# Substitutions in a minibinder against an Actinomycetota histidine kinase

The surface this binder covers on its target, a histidine kinase from Actinomycetota, combines an exposed β-strand edge, a hydrophobic patch beside it, and a helical face rich in charged residues. The 76-residue minibinder pairs its last strand with that edge and lays side chains from its other strands against the helices.

Target sequence: MNNSLLSNDVSENQRVKLAQELHDGIAQDLVGLGYFVDSLIGKEGTAPDMRAELRTLRFRLIELIEKVRAEMHNLRLDSPPLESEFEPSINYELSKIFAELIRNVQQHSDATSLTISVHDNGHGGAQPKSDHFGLLGIQERVKNLSGSLEVNSESDGTRVAITIPLISP

Starting binder: DWTTKEFSLGGGLLSIYIGYRKEKRRLLIYFSAGNRDYLLSLKNAEEPKVEVKSENDITITITYKGIEFRIEIEIQ

Structure prediction before any mutation:
């Protein structure tokens, strides 16, 4: 049983509790501000130059959230380290982004098709554990747009390519 | 300070907004279509290389954790 002195334990426990409360409140508020900024970026009528400024604000909010979380880690609040967690494959994240992006493409040009691809030069087969399930969902979205999804995973890299037509029937 | 670049493809069909902060090695990229934005967010990335071949053909090369990711966008 750790027998830290009572007066020292009370002061240390109060400091830890206050830090935890500040972390929860500040981090939640910052996340909420980020969502609010996201809604303004996507709002109909937001001017293009205002959208650029809002995107820069979003960058600053992301940095501030990271700073708050790093300070809480230094206070031993049992939060996971910012840099020690598993990160998804960029190919997987980009594939998800591109599948959603192509759903929102508006056709008003002479363009007939759009191709988006990502190719890495890493060791093939280094996919996130759940990427097969995510790729099937992406493939269905692409098929609904009469497009194609190609995924090639070789020992010298992985390539994901999406092609969609831009000509309406 | 953030270095920012913006690219418009296909007469506004797609937009790409890149922010990079060298001292933090922080890369943020918005991919945009139809007033919808999608964000790629990377820590410990090198400054991306952008090759604009035309208003309909762009390549973005990202180096992240020693691996090169080449993103190609082409409109025909």

Every structure here is computed, and each outcome comes from comparing predicted interfaces rather than from measurement. Each trial alters the baseline, the best design so far, and all substitutions are in the binder.

## Trial 1: Trp2Met + Arg21Lys + Asp37Trp + Arg70Ser

This variant is a much poorer predicted binder than the starting design. Asp37 forms a salt bridge with target Arg55, whereas the neutral Trp37 only grazes target Asp38 and Gly42. Met2 keeps the contact with target Phe59 but trades Glu63 for Thr56, and binder Tyr17 loses much of its hold on the same helix. Lys21 preserves the salt bridge to target Glu63, and Ser70 the backbone pairing with target His119. The damage probably lies along the charged helix, although no single substitution can be blamed.

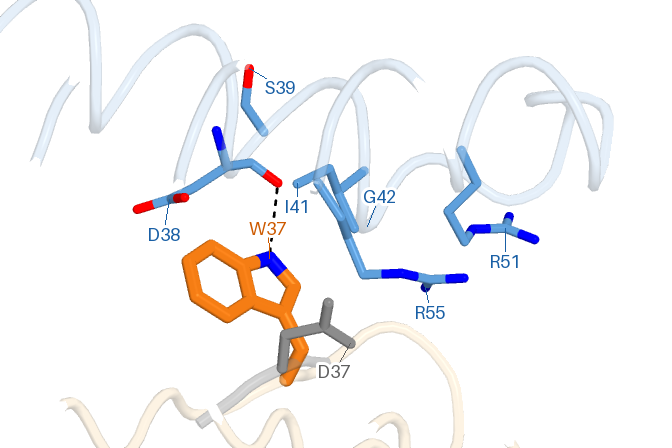
Asp37Trp near target Asp38, Gly42 and Arg55, with the old side chain gray, the new one orange and target residues blue. In every panel, a dashed line is a polar contact in that particular model; the text follows the consensus of the predictions, so the two can differ.

## Trial 2: Leu13Val + Leu28Ala + Asp37Asn + Phe69Pro

Together these substitutions are predicted to destabilize the complex severely, leaving no reliable placement for the binder. In the baseline, Leu13 touches target Val105, Leu28 covers target Phe59 and Ile62, and Phe69 rests on target Ile90 and Asp120. Shorter side chains would thin this packing, Asn37 lacks the charge that pairs with target Arg55, and proline may distort the pairing strand. Any of these could contribute.

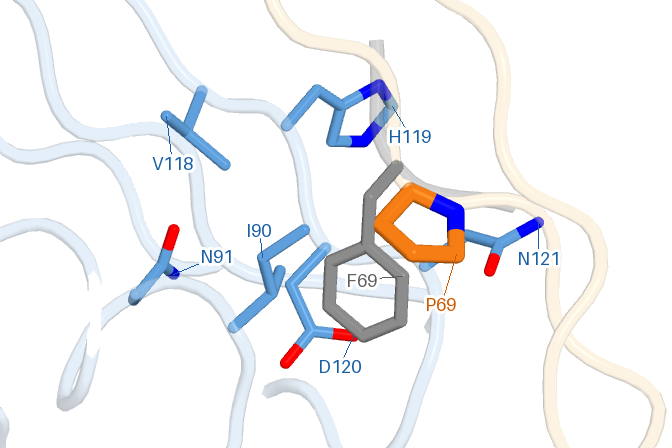
Phe69Pro beside target Ile90, Asn91 and Asp120.

## Trial 3: Arg21Tyr + Tyr38Gly + Leu40Val + Glu72Pro

The result is a far poorer predicted binder, with no dependable bound arrangement. Glu72 pairs through its backbone with target Ser117, and proline, which has no amide hydrogen, is ill suited to that role. The other substitutions remove the charge facing target Glu63, strip away the ring lying on target Ile97, Glu100 and Leu101, and shorten the side chain touching target Leu94. Their effects cannot be separated.

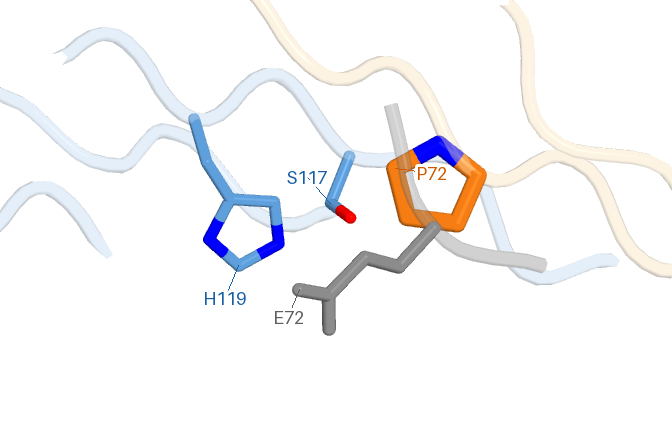
Glu72Pro opposite target Ser117 and His119.

## Trial 4: Arg26Phe + Leu39Ile + Lys43Gln + Ile71Arg

This set is predicted to destabilize the complex greatly, and the binder's position becomes uncertain. Ile71 sits against target Leu94, Phe98 and Val118, a nonpolar setting where arginine's charge is likely to be costly. Phe26 and Gln43 also remove positive charges near target Glu66, while Ile39 reshapes a side chain that touches target Ile62.

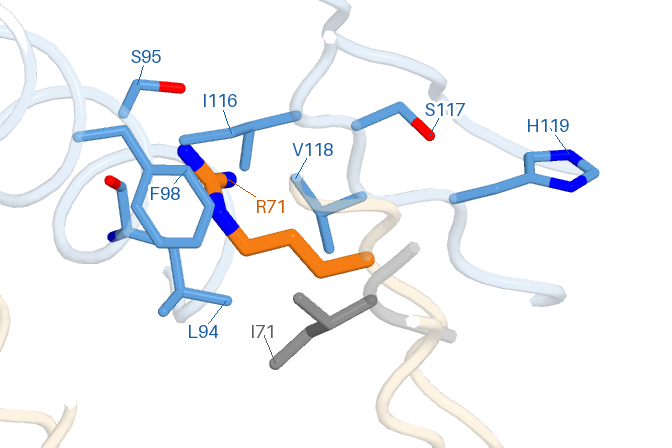
Ile71Arg near target Leu94, Phe98 and Val118, with the variant laid onto the baseline's pose.

## Trial 5: Gly34Asn

Predicted binding is essentially unchanged. Gly34, in a loop, makes a backbone hydrogen bond with target Asn104. Asn34 instead lies against that residue and hydrogen-bonds to target Gln106. One polar contact appears to offset the other, and the starting design remains the baseline.

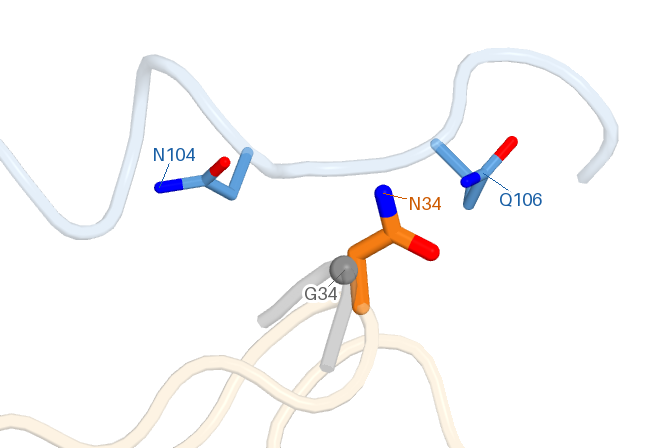
Gly34Asn beside target Asn104 and Gln106.

## Trial 6: Tyr17Phe

This substitution is predicted to stabilize the complex and enters the baseline. Removing the hydroxyl sacrifices a hydrogen bond to target Thr56, but the ring still contacts target Ala52, Arg55 and Phe59. Elsewhere, binder Glu6 gains a salt bridge to target Arg55, and binder Trp2 a hydrogen bond to target Glu63. The ring thus seems to matter more than the hydroxyl, whose removal may let neighboring side chains settle more favorably.

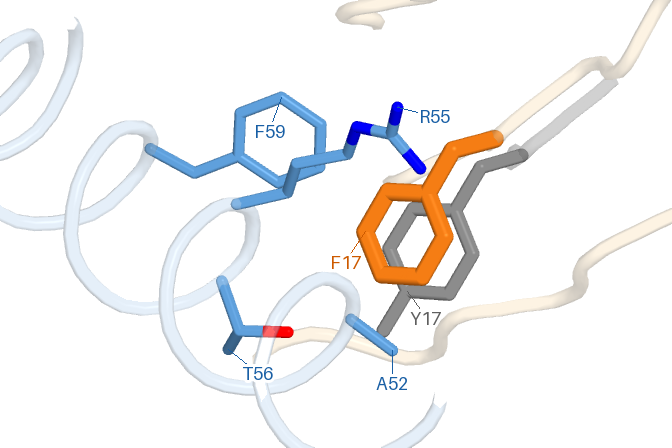
Tyr17Phe against target Ala52, Arg55, Thr56 and Phe59.

## Trial 7: Ile67Lys + Glu68His + Phe69Lys + Glu72Thr

The variant is predicted to bind about as well as the baseline and is not kept. Lys67 loses the contact with target Gly122, and His68 the backbone hydrogen bonds to target Asn121. Lys69, however, still reaches target Ile90 while adding a hydrogen bond to Asn91 and a salt bridge to Asp120. Thr72 retains the pairing with target Ser117. Gains and losses plausibly cancel, and position 69 evidently does not require a ring.

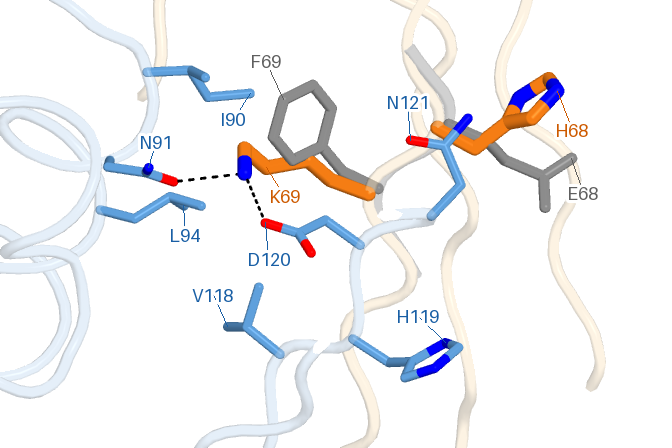
Phe69Lys and Glu68His near target Ile90, Asn91, Asp120 and Asn121.

## Trial 8: Lys43Glu

The charge reversal gives a poorer predicted binder. Lys43 rests against target Glu83 in this baseline, whereas Glu43 forms a salt bridge with target Arg69. Despite that new pair, the binder loses contacts elsewhere: Glu6 with target Arg55, Leu14 with target Leu114, and Phe17 with target Ala52. A negative charge near target Glu66 and Glu83 may be unfavorable enough to disturb the wider fit.

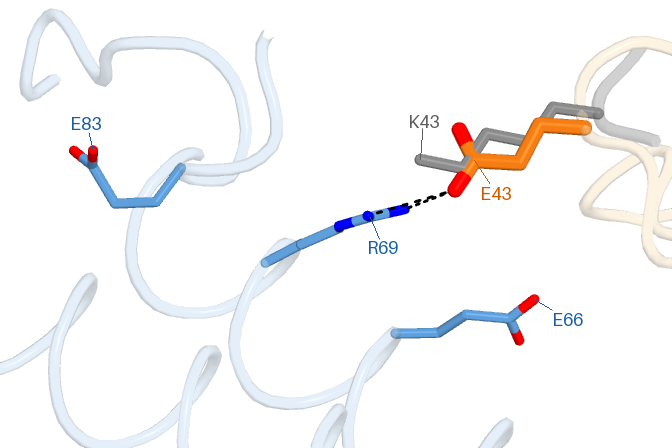
Lys43Glu among target Glu66, Arg69 and Glu83.

## Trial 9: Gln76Leu

This substitution has no appreciable effect on predicted binding and is set aside. The binder's last residue hydrogen-bonds to target Thr112 and Ser113 through its backbone, which leucine supplies just as glutamine does.

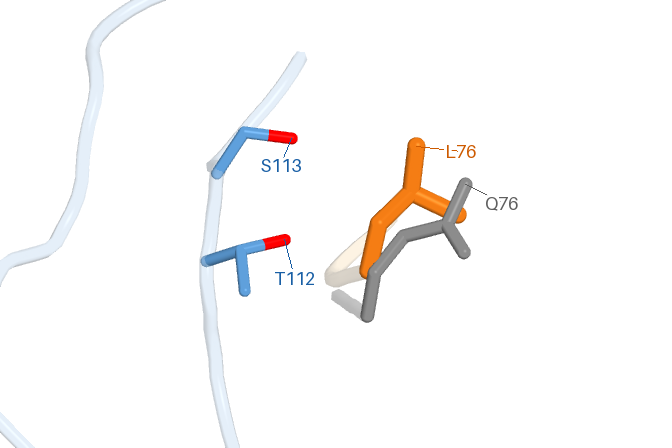
Gln76Leu alongside target Thr112 and Ser113.

## Trial 10: Asn35Tyr

The variant is a better predicted binder and becomes the baseline. Asn35, in a loop, touches target Gly42, while the larger tyrosine reaches target Glu44 and Arg51. An aromatic ring can lie along the aliphatic portions of such charged side chains, and the added packing may outweigh the few contacts lost elsewhere.

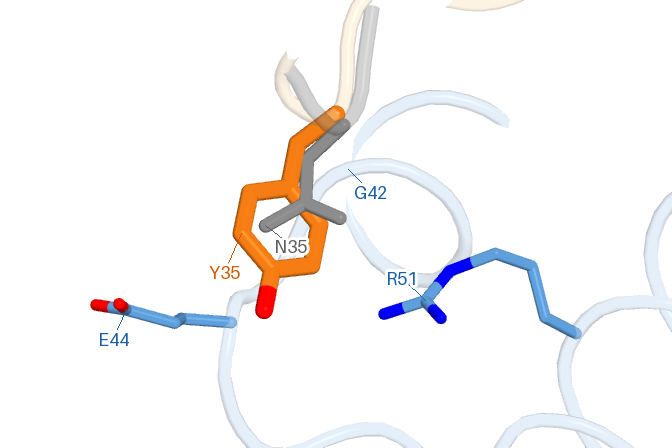
Asn35Tyr near target Gly42, Glu44 and Arg51.

## Trial 11: Lys24Thr + Gly34Asn + Tyr38Gln + Phe69Tyr

These four substitutions are predicted to stabilize the complex, and all are carried forward. Thr24 hydrogen-bonds to target Glu63, which Lys24 only brushes, and Asn34 again hydrogen-bonds to target Gln106. Gln38 stays against target Ile97 and Glu100 but gives up tyrosine's contact with Leu101 and its hydrogen bond to Asn104. Tyr69 keeps the contacts with target Ile90 and Asp120. The new loop hydrogen bonds may help, but Gly34Asn alone was neutral on an earlier baseline, so the credit belongs to the set.

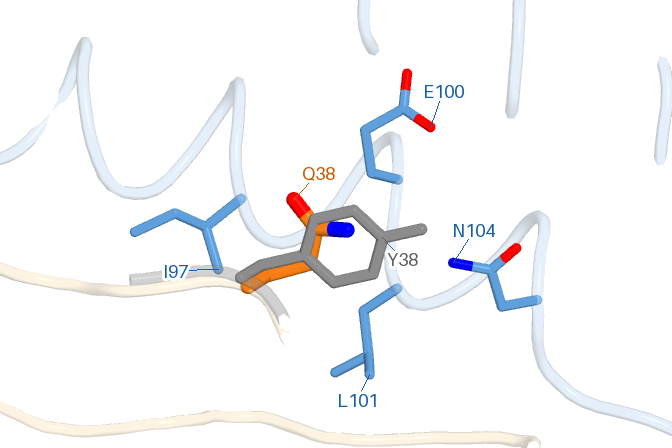
Tyr38Gln beside target Ile97, Glu100, Leu101 and Asn104.

## Trial 12: Arg26Met + Phe31Lys + Arg70Asp + Glu74Asp

This combination makes a much poorer predicted binder, and the binder shifts on the target. Phe31 fills the hydrophobic patch at target Ile97, Phe98 and Leu101, whereas Lys31 leaves it for a salt bridge with target Glu100. Met26 loses arginine's salt bridge to target Glu66 and finds no lasting partner. Both aspartates maintain their backbone pairing, so positions 26 and 31 are the likelier causes.

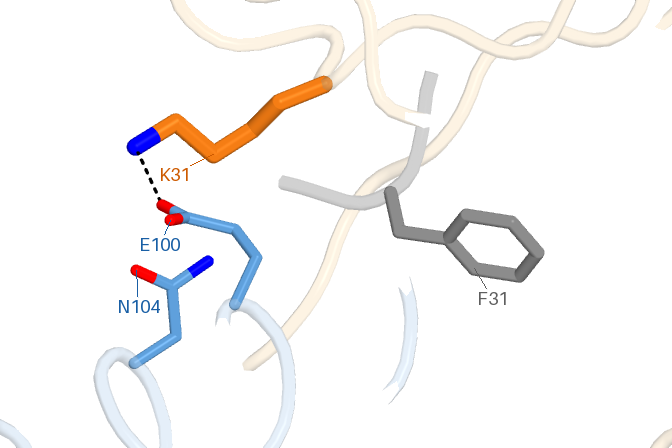
Phe31Lys near target Glu100 and Asn104, with the old binder laid onto the new pose.

## Trial 13: Glu72Asp

Shortening this side chain leaves predicted binding about the same, and the baseline stands. Aspartate makes the same backbone pairing with target Ser117, as threonine does in trial 7, suggesting that side-chain length matters little here.

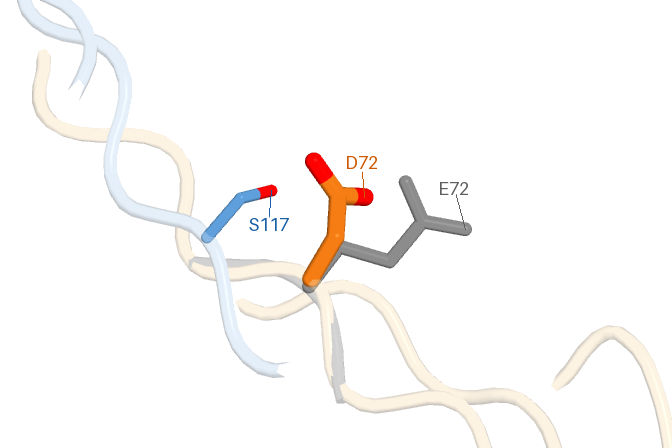
Glu72Asp opposite target Ser117.

## Trial 14: Glu74Met

The substitution is predicted to be neutral and is not adopted. Met74 retains the backbone pairing with target Thr115, so the negative charge appears dispensable. Binder Lys43 loses its contact with target Glu66 without evident cost.

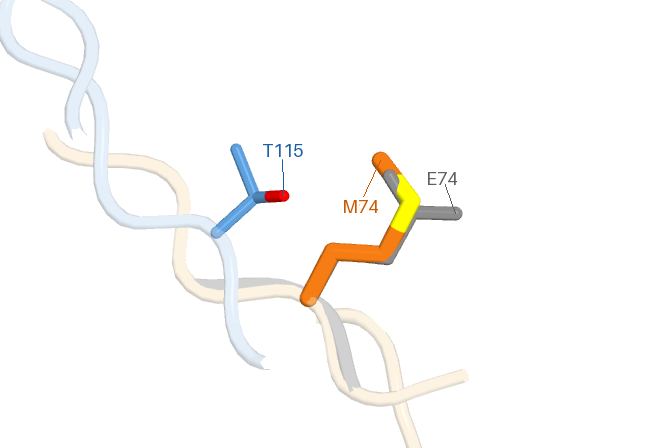
Glu74Met opposite target Thr115.

## Trial 15: Glu74Ile

The variant is neither a better nor a poorer predicted binder, so the baseline is retained. Isoleucine, a β-branched residue well suited to strands, also keeps the pairing with target Thr115. Binder Glu6 and Lys43 lose their contacts with target Arg55 and Glu66, respectively, with no clear penalty.

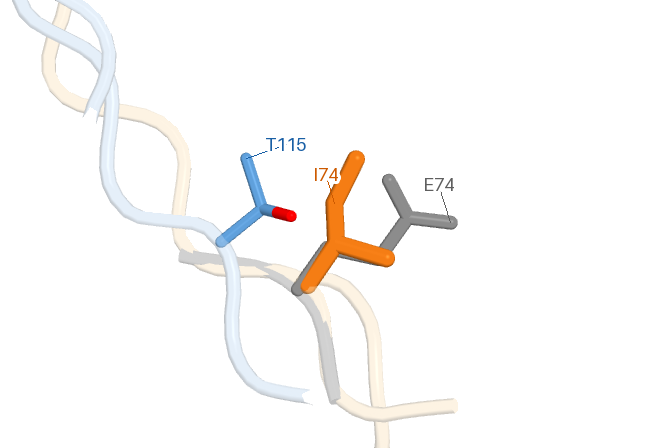
Glu74Ile opposite target Thr115.

## The resulting design

The best design is that of trial 11, a far better predicted binder than the start, with a confidently modelled interface. It carries Tyr17Phe + Lys24Thr + Gly34Asn + Asn35Tyr + Tyr38Gln + Phe69Tyr.

Final binder: DWTTKEFSLGGGLLSIFIGYRKETRRLLIYFSANYRDQLLSLKNAEEPKVEVKSENDITITITYKGIEYRIEIEIQ

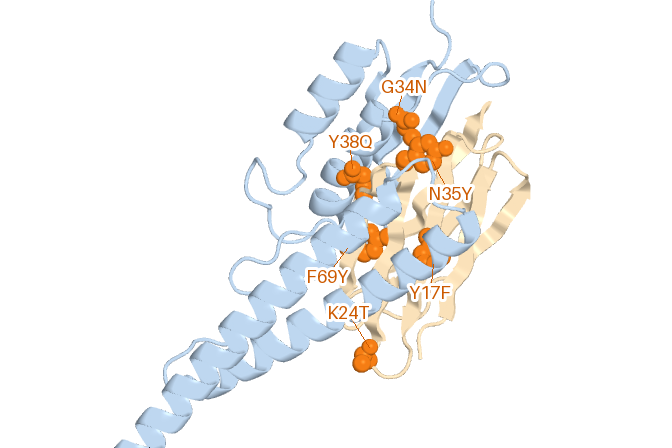
The whole final complex, with the target pale blue, the binder pale orange and the side chains that differ from the start as orange spheres.

## What the target wants from a binder

The predictions favor an unbroken strand, binder residues 68 to 76, paired with the target's edge from Thr112 to Asn121. Positions 72, 74 and 76 bind through the backbone and tolerate other side chains. Beside this strand, nonpolar residues such as binder Leu14, Phe31, Leu40 and Ile71 cover the patch formed by target Leu94, Ile97, Phe98 and Leu101.

On the charged helix, the models favor phenylalanine over tyrosine at binder position 17, with complementary charges nearby: binder Asp37 for target Arg55, and binder Arg21 and Arg26 for target Glu63 and Glu66. In the loops, they favor tyrosine at position 35 and accommodate small polar residues at 24 and 34.

The predictions argue against glutamate at binder position 43. They also caution against proline in the pairing strand, charge at positions 31 and 71, and loss of the salt bridges at 26 and 37, although those changes were tested only in combinations.